# Fitting a minibinder to a charged, greasy patch on a DUF3168 protein

Arginine and lysine make awkward neighbors for a hydrophobic patch. Their long stems can pack against nonpolar groups, but their charged tips need water or a polar partner. The site considered here, on a DUF3168 domain-containing protein, poses this problem: a binder has to cover exposed isoleucine and leucine while accommodating the positive charges around them.

The structures and binding changes described here all came from a prediction model, and none was measured.

Target sequence: MFPYAPKVVRDYLAAQTGIRVSGDVPTNRPNPLITVSSVPIGPELEGVKQRILSKRRLIIQCWNTSEVTAGELAEQVRDLLLQAPYEHIGIRRVNIVGEPAKWNEPVTGSPRFQLTVDVLLRAT

Starting binder, a 66-residue minibinder: HNMSEAEITPRLFTDFDAHLASRGRVATEADDDRFLDALAAEVPRYEDLSDYIRSGRLADFLRRLQ

This is the structural model for those sequences.
């Protein structure tokens, strides 16, 4: 079976950064904060291959006190994700499909950057 | 009994990576695609992969794969 991709990536990023990484934004949002959630995508493999590898798309949001510090965090996360296949047995590849971009929280204007990645997971 | 699901996929990629490494190569995305496409053509059912690996046919397959 395949591991739960958001959890795999959250645990990896937390271990690498020491920063809080979650699926949802906590009530009293800390800074810095990284959130990782999934986006549905259609299957790209078929037949027996679907039992061997699977692609998952993840949205990653990086929060901090300023535009600059949120953007720097997003670039750090991008680099760590590209390194993940060398550090984590369950991750075959990572592709950046949406480069880090400023996307302040619409209600509060809180500084936030977002990137989108595809992770190719090995079955376990 | 057969290899478990937890053993099959790690073994496939361990053997594939070792095969490429013996030729001084690291797998690209295209290498992965060719590997899986060719493997699926030979072994269309997941349930047959355990015997395919254990019988040594995976090793022969990798030599042919280039």
């Amino acid at each position: 079976m395949f591991p739960y991709a958001p959890k795999v990536v959250r645990d990896y990023l937390a271990a690498q950064t020491g920063i809080r990484v979650s699926g949802d934004v906590p009530t009293n949002r800390p800074n810095p904060l990284i959130t990782v959630s999934s986006v549905p995508i259609g299957p790209e493999l078929e037949g027996v291959k679907q039992r061997i590898l699977s692609k998952r798309r993840l949205i990653i949001q990086c929060w901090n006190t300023s535009e600059v510090t949120a953007g720097e965090l997003a670039e750090q996360v991008r680099d760590l994700l590209l390194q993940a296949p060398y550090e984590h047995i369950g991750i075959r590849r990572v592709n950046i499909v949406g480069e880090p971009a400023k996307w302040n929280e619409p209600v509060t204007g809180s500084p936030r950057f977002q990137l989108t990645v595809d992770v190719l997971l090995r079955a376990t | 009994h057969n290899m478990s699901e937890a053993e099959i996929t790690p073994r496939l990629f361990t053997d594939f990576d070792a095969h490429l490494a013996s030729r001084g190569r690291v797998a690209t995305e295209a290498d992965d695609d060719r590997f899986l496409d060719a493997l699926a053509a030979e072994v269309p059912r997941y349930e047959d992969l355990s015997d395919y690996i254990r019988s040594g046919r995976l090793a022969d397959f990798l030599r042919r794969l280039q």

In the starting model, the binder's T9, L12, F13, L36 and Y46 gathered around the target's I52. Nearby, the binder's acidic residues formed salt bridges: E5 with target R51, D17 with R92, D32 with R92 and R93, and D37 with K49.

A script chose the mutations, which were all in the binder. Each variant was built on and compared with the baseline, the best design up to that point.

## F13W/Y52F

F13, on the first helix, lay against the target's I52, L53, R92 and R122. The binder's Y52, on the third helix, had no lasting contact with the target. Predicted binding improved, and this variant became the baseline.

W13 packed against I52, L53 and R122 and added a hydrogen bond to the backbone of target A123, while the binder's D17 switched from R92 to R122. Tryptophan offers a broad ring and an NH donor, which may suit this partly polar spot. F52 still made no steady contact, but its contribution could not be separated.

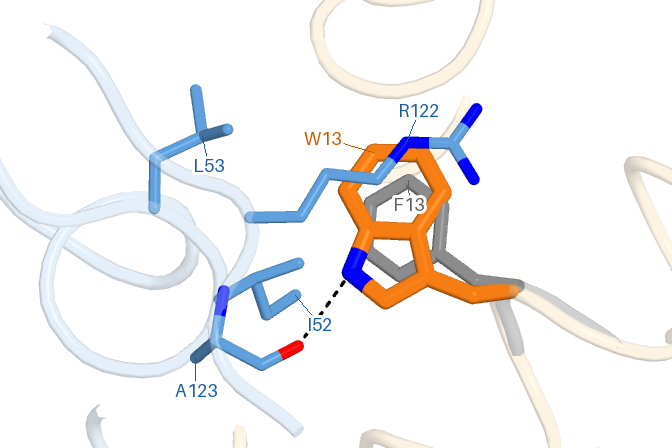
F13W beside target I52, L53, R122 and A123, with the old binder laid onto the new pose; in the close-ups, old side chains are gray, new ones orange and target residues blue. These views use one predicted model apiece and draw its polar contacts as dashes; the text follows the consensus of the predictions, so the two can differ.

## L65Y

L65 sat near the binder's C-terminus, without a regular partner on the target. With tyrosine there, predicted binding was essentially unchanged, and the baseline stayed.

Y65 did not engage the target either. Elsewhere, the binder's D33 gained a salt bridge to target K49 and W13 lost touch with L53, among other shifts that apparently balanced out.

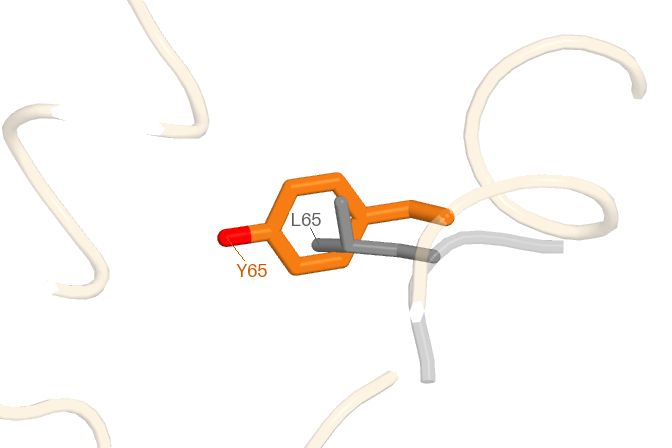
L65Y, with no target residue near enough to draw.

## E5W/A27Q/T28Y/Y46D

E5 paired with target R51, and Y46 rested on R51 and I52. In the loop after the first helix, A27 made a backbone hydrogen bond to target R92, which T28 only grazed. The combination was expected to hurt binding and was dropped.

The model could not place this variant with confidence. Losing a salt bridge and an aromatic contact around R51 is a plausible cause, though the bulkier loop could also have mattered.

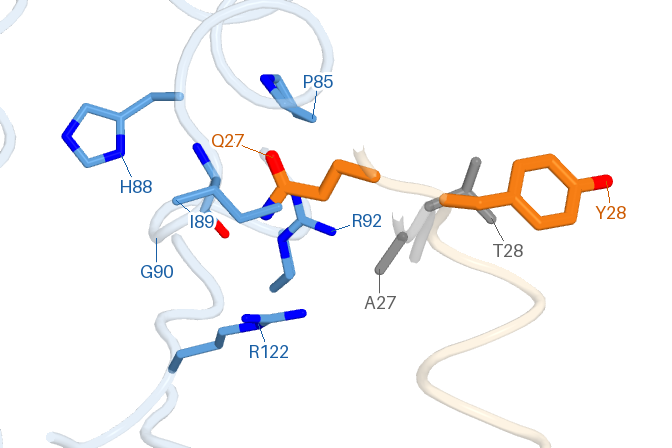
A27Q and T28Y laid onto the earlier pose, near target P85, H88, I89, G90, R92 and R122.

## P44A/Y46F

P44, in the loop before the third helix, brushed the target's V48, while Y46 packed against R51 and I52. Predicted binding fell sharply, so neither mutation was kept.

No reliable pose emerged. These modest-looking changes removed a hydroxyl and a proline's backbone constraint, and either might have helped position the third helix.

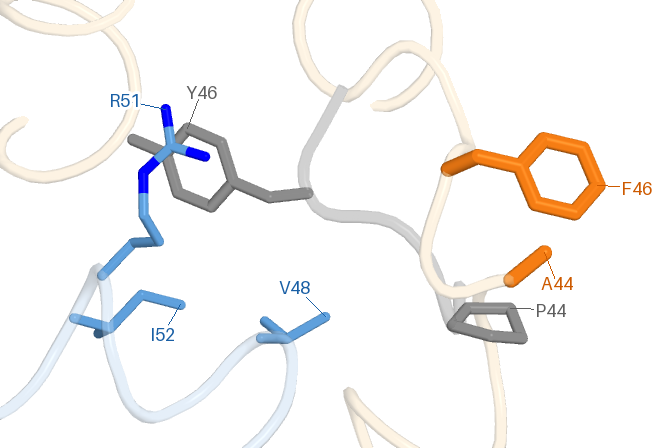
P44A and Y46F laid onto the earlier pose, beside target V48, R51 and I52.

## P10D

P10, in the first helix, touched T124 at the end of the target chain. Aspartate improved predicted binding and was carried forward.

D10 formed a salt bridge with target R122, and the pose shifted. The binder's A6 took over the contact with T124 and E5 regained a hydrogen bond to the backbone of target M1, while W13 lost its bond to A123. Complementing the arginine's charge probably helped, and removing a proline may also have suited the helix.

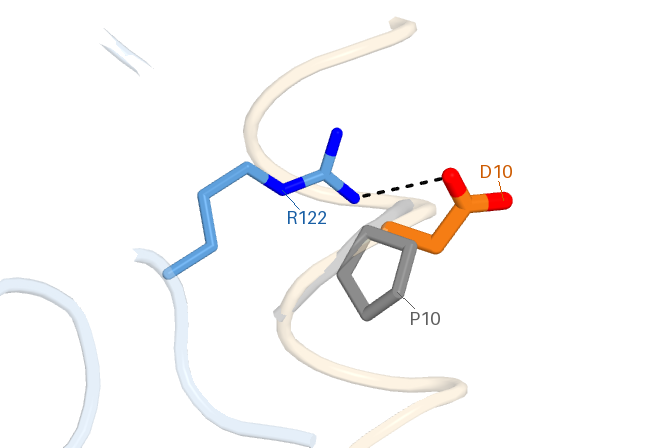
P10D and target R122, with the old binder laid onto the new pose.

## T28A

In the new baseline, the loop residue T28 made a backbone hydrogen bond to target R93. Alanine was expected to hurt binding badly and was not adopted here.

A28 settled against the target's P85 and Y86 instead, and the binder's A27 also lost its backbone bond to R93. Alanine can make the same backbone bonds as threonine, so the likely problem was how the loop sat in this particular sequence.

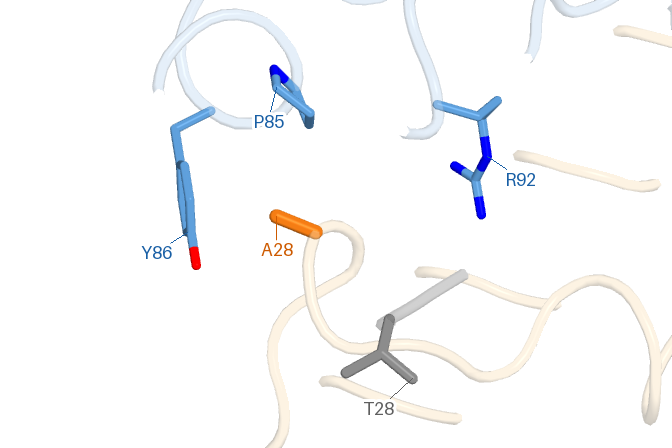
T28A near target P85, Y86 and R92, with the old binder laid onto the new pose.

## W13F/L65F

W13 now covered the target's I52, L53, R92 and R122, and L65 remained off the interface. The pair reduced predicted binding and was set aside.

F13 kept I52, L53 and R92 but no longer reached R122, and F65 found no stable partner. Since tyrosine at 65 had made little difference, the smaller ring at 13 is the likelier cause, though it was not tested alone.

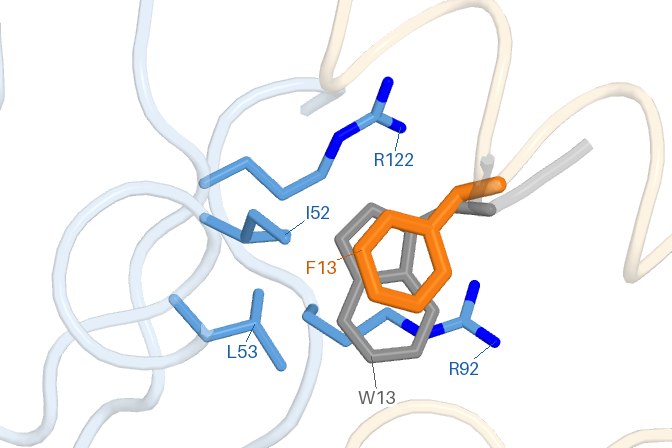
W13F among target I52, L53, R92 and R122.

## D33M

D33, on the second helix, had no persistent target contact. Predicted binding was reduced with methionine, and the baseline was retained.

M33 only skimmed the target's L45 and L53. Meanwhile, the first helix lost contacts from E5 to target M1, A6 to T124 and T9 to R122, although others formed. In this background, a little extra hydrophobic contact may not have paid for the rearrangement.

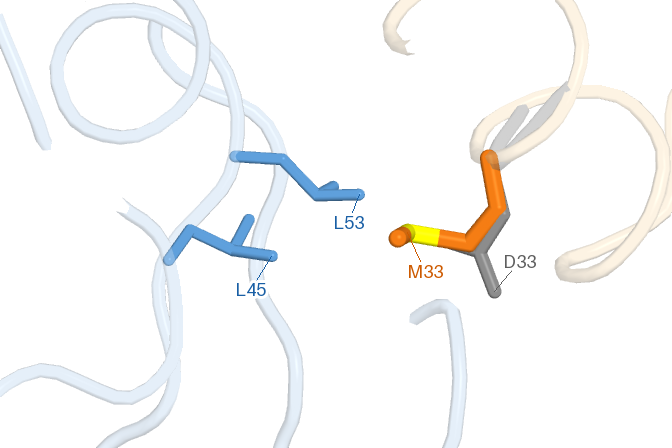
D33M near target L45 and L53, with the old binder laid onto the new pose.

## D17S/L36K

D17 was again paired with target R92, and L36, on the second helix, nestled against K49, I52 and L53. This variant showed a large drop in predicted binding and went no further.

Its pose was too uncertain to read. Lysine at 36 would bring a positive charge onto the hydrophobic patch beside target K49, an unfavorable prospect, but the simultaneous loss of D17 prevents assigning blame.

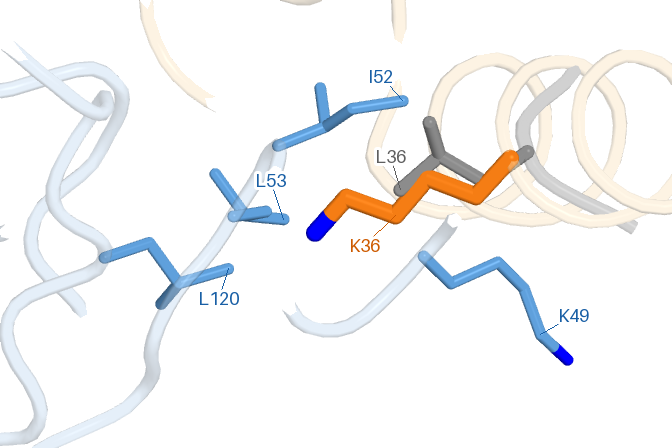
L36K laid onto the earlier pose, with target K49, I52, L53 and L120.

## E5L/D17Y

E5 bridged to target R51, hydrogen-bonded to the backbone of M1 and touched A123. D17 supplied its salt bridge to R92. Replacing both acids greatly reduced predicted binding, and the variant was discarded.

L5 packed on the target's F2 and A123, and Y17 leaned on R92. The binder's L12 and W13 both lost contact with I52. The new packing seems to have been a poor trade for the charge pairs and the original fit over the patch.

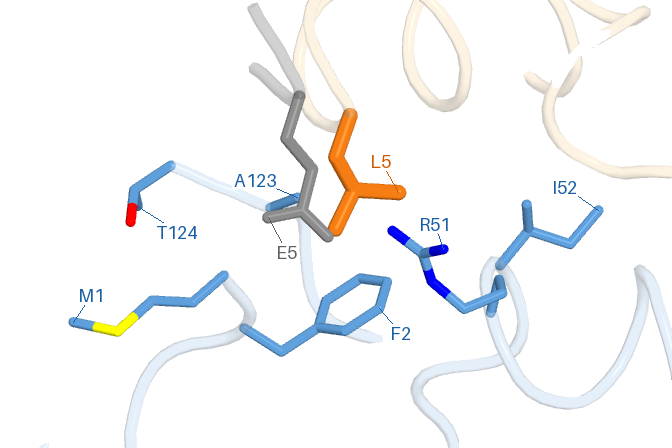
E5L with target M1, F2, R51, I52, A123 and T124.

## D17A

This mutation isolated D17, the first-helix partner of target R92. Predicted binding was much reduced, so the aspartate stayed for now.

The model gave no trustworthy placement. This baseline may have relied on the salt bridge to settle its pose, although one substitution cannot show that every version of the binder would.

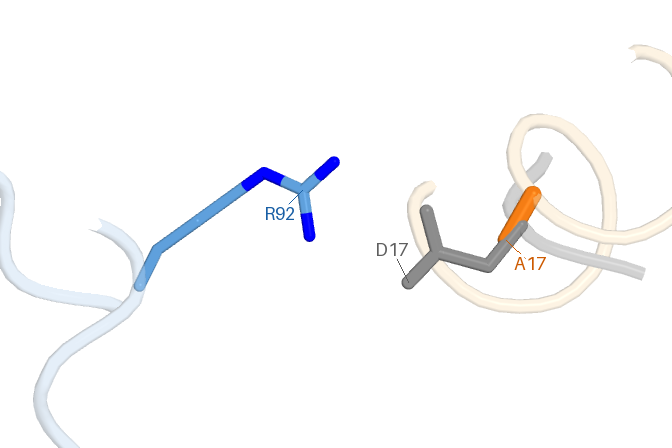
D17A and target R92.

## W13F/D32L/D37M/A59R

W13 spanned the target's I52, L53, R92 and R122. D32 paired with R92 and R93, D37 paired with K49, and A59, on the fourth helix, had no steady contact. Together, the mutations were expected to hurt binding severely, and none was retained.

No dependable pose was found. Removing acids and adding an arginine would weaken electrostatic attraction to this basic site, and the smaller ring at 13 may have added to the loss.

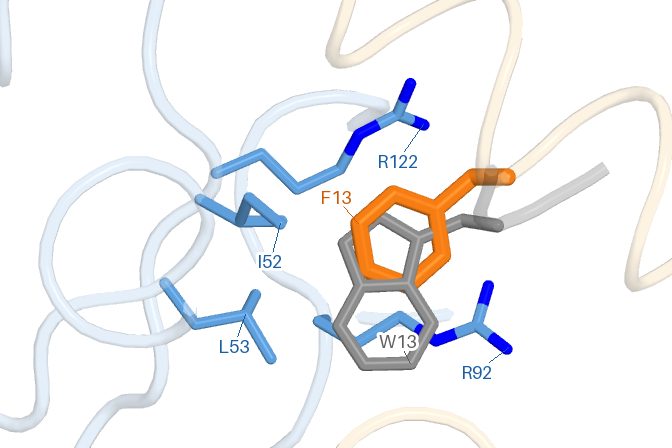
W13F with target I52, L53, R92 and R122.

## E5K/A40T

E5 contacted the target's M1, R51 and A123, while A40, on the second helix, sat against K49. Predicted binding dropped steeply, leaving the baseline in place.

Here too the binder's position was uncertain. Lysine would turn attraction to R51 into repulsion, and threonine's branched side chain might crowd K49. Either could have contributed.

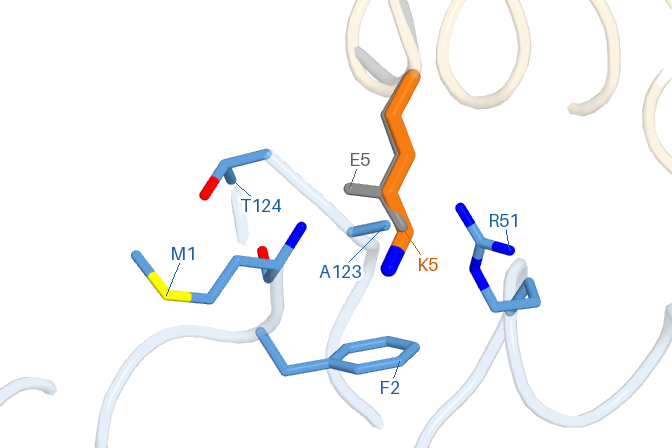
E5K laid onto the earlier pose, near target M1, F2, R51, A123 and T124.

## T9S/D32S

T9 packed against target R122 and A123, and D32 bridged to R92 and R93. The two serines reduced predicted binding substantially and were rejected.

S9 still touched A123 and hydrogen-bonded to its backbone, but no longer packed on R122. S32 scarcely reached R92, and the binder's T28 and E29 both let go of R93. Losing the acid plausibly loosened that edge of the interface, though T9S may share responsibility.

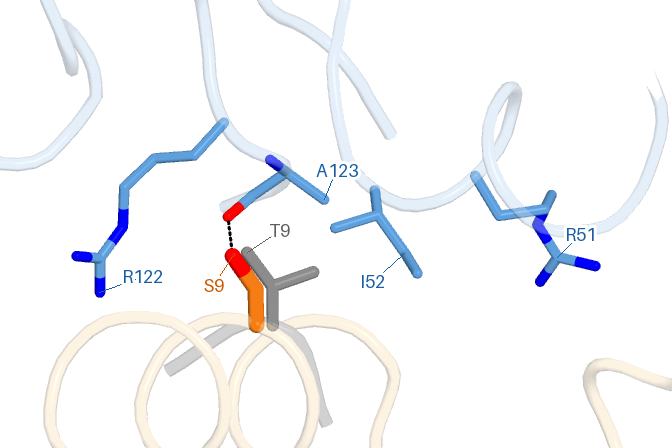
T9S with target R51, I52, R122 and A123.

## R23Q/L58F

Neither R23, on the first helix, nor L58, on the fourth, had a lasting contact with the target. Predicted binding improved, making this the new baseline.

Q23 and F58 also stayed off the interface, so contacts do not explain the gain. Less positive charge facing a basic site, or better packing within the binder, are possibilities.

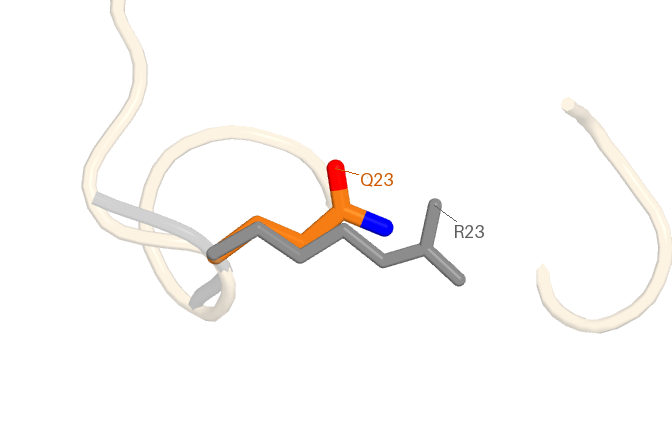
R23Q, with no target residue close enough to show.

## D17A/T28A/D33M/S50A

D17 held its salt bridge to target R92, and T28 its backbone bond to R93. D33 and S50, the latter on the third helix, had no steady partners. The combination was expected to help binding, and all four mutations were carried forward.

A17 gave up the salt bridge, but this time A28 preserved the bond to R93. M33 lightly touched the target's L45, L53 and L120, and A50 made no regular contact. The binder's E29 gained packing against L120, as did its L49 against target I52.

D17A, T28A and D33M had each reduced predicted binding alone. Their effects apparently depended on context, whether on one another, on S50A or on the inherited R23Q/L58F.

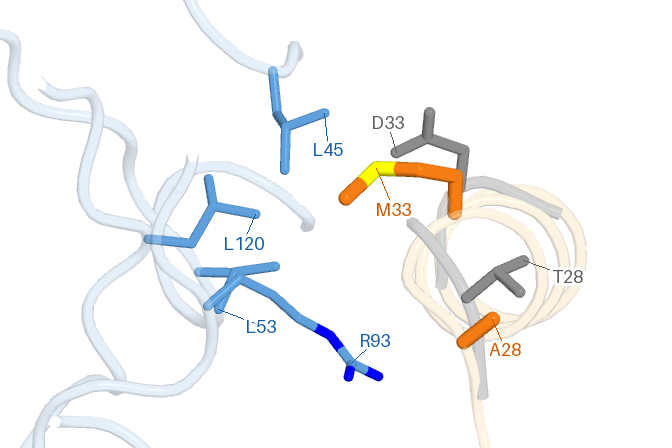
T28A and D33M with target L45, L53, R93 and L120.

## D10S/L39M

D10 formed the salt bridge to target R122, while L39, on the second helix, just reached I52. Predicted binding was reduced, and the baseline stood.

S10 made only glancing contact with R122. M39 remained at the fringe of I52, and the binder's L49 lost its packing there. The missing charge pair is a reasonable explanation, consistent with P10D, although L39M may have contributed.

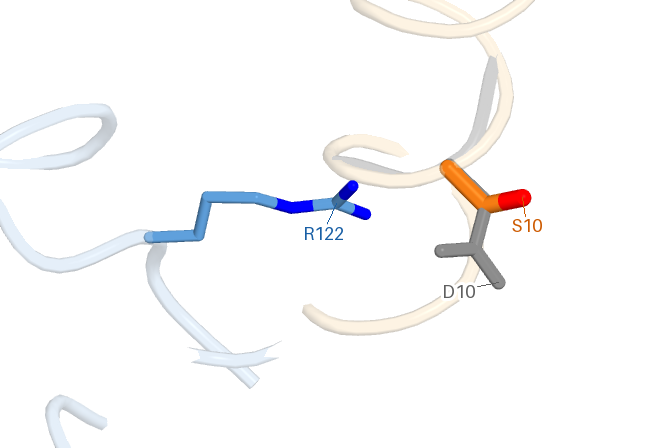
D10S and target R122.

## The final design

The best design carried P10D/F13W/D17A/R23Q/T28A/D33M/S50A/Y52F/L58F. Its predicted binding was far better than that of the starting binder, and its interface was modelled with confidence.

Final sequence: HNMSEAEITDRLWTDFAAHLASQGRVAAEADDMRFLDALAAEVPRYEDLADFIRSGRFADFLRRLQ

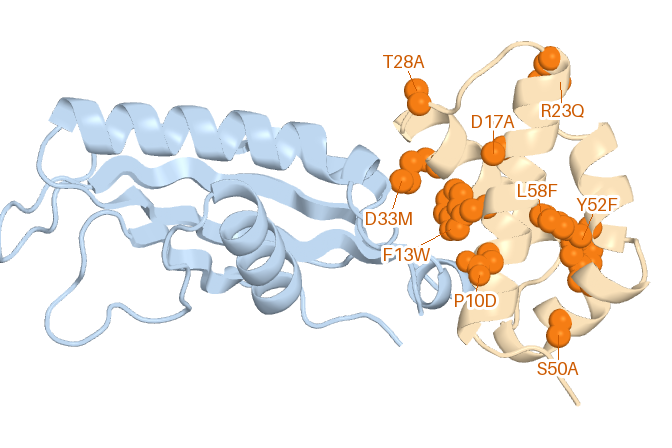
The final complex, with the target pale blue, the binder pale orange and side chains that differ from the start shown as orange spheres.

## What this target wants

The predictions favored a nonpolar center over the target's I52 and L53, supplied by the binder's L12, L36 and a large aromatic, W13. Binder Y46 and L49 extended that cover toward target V48, while T9 and the small A6 and A40 fitted along the edges.

Around this center, they favored acids facing the target's basic residues: E5 for R51, D10 for R122, D32 for R92 and R93, and D37 for K49. D10 had the most direct support, since the others were changed only in combination. The backbone at binder positions 27 and 28 also held R93, with E29 alongside. An acid at 17 mattered in one background but was dispensable in the final one.

The predictions argued against adding positive charge at the interface, stripping away several acids at once, or altering P44 and Y46 together. They also cautioned against judging a mutation in only one background, since substitutions expected to hurt alone ended up in the best design.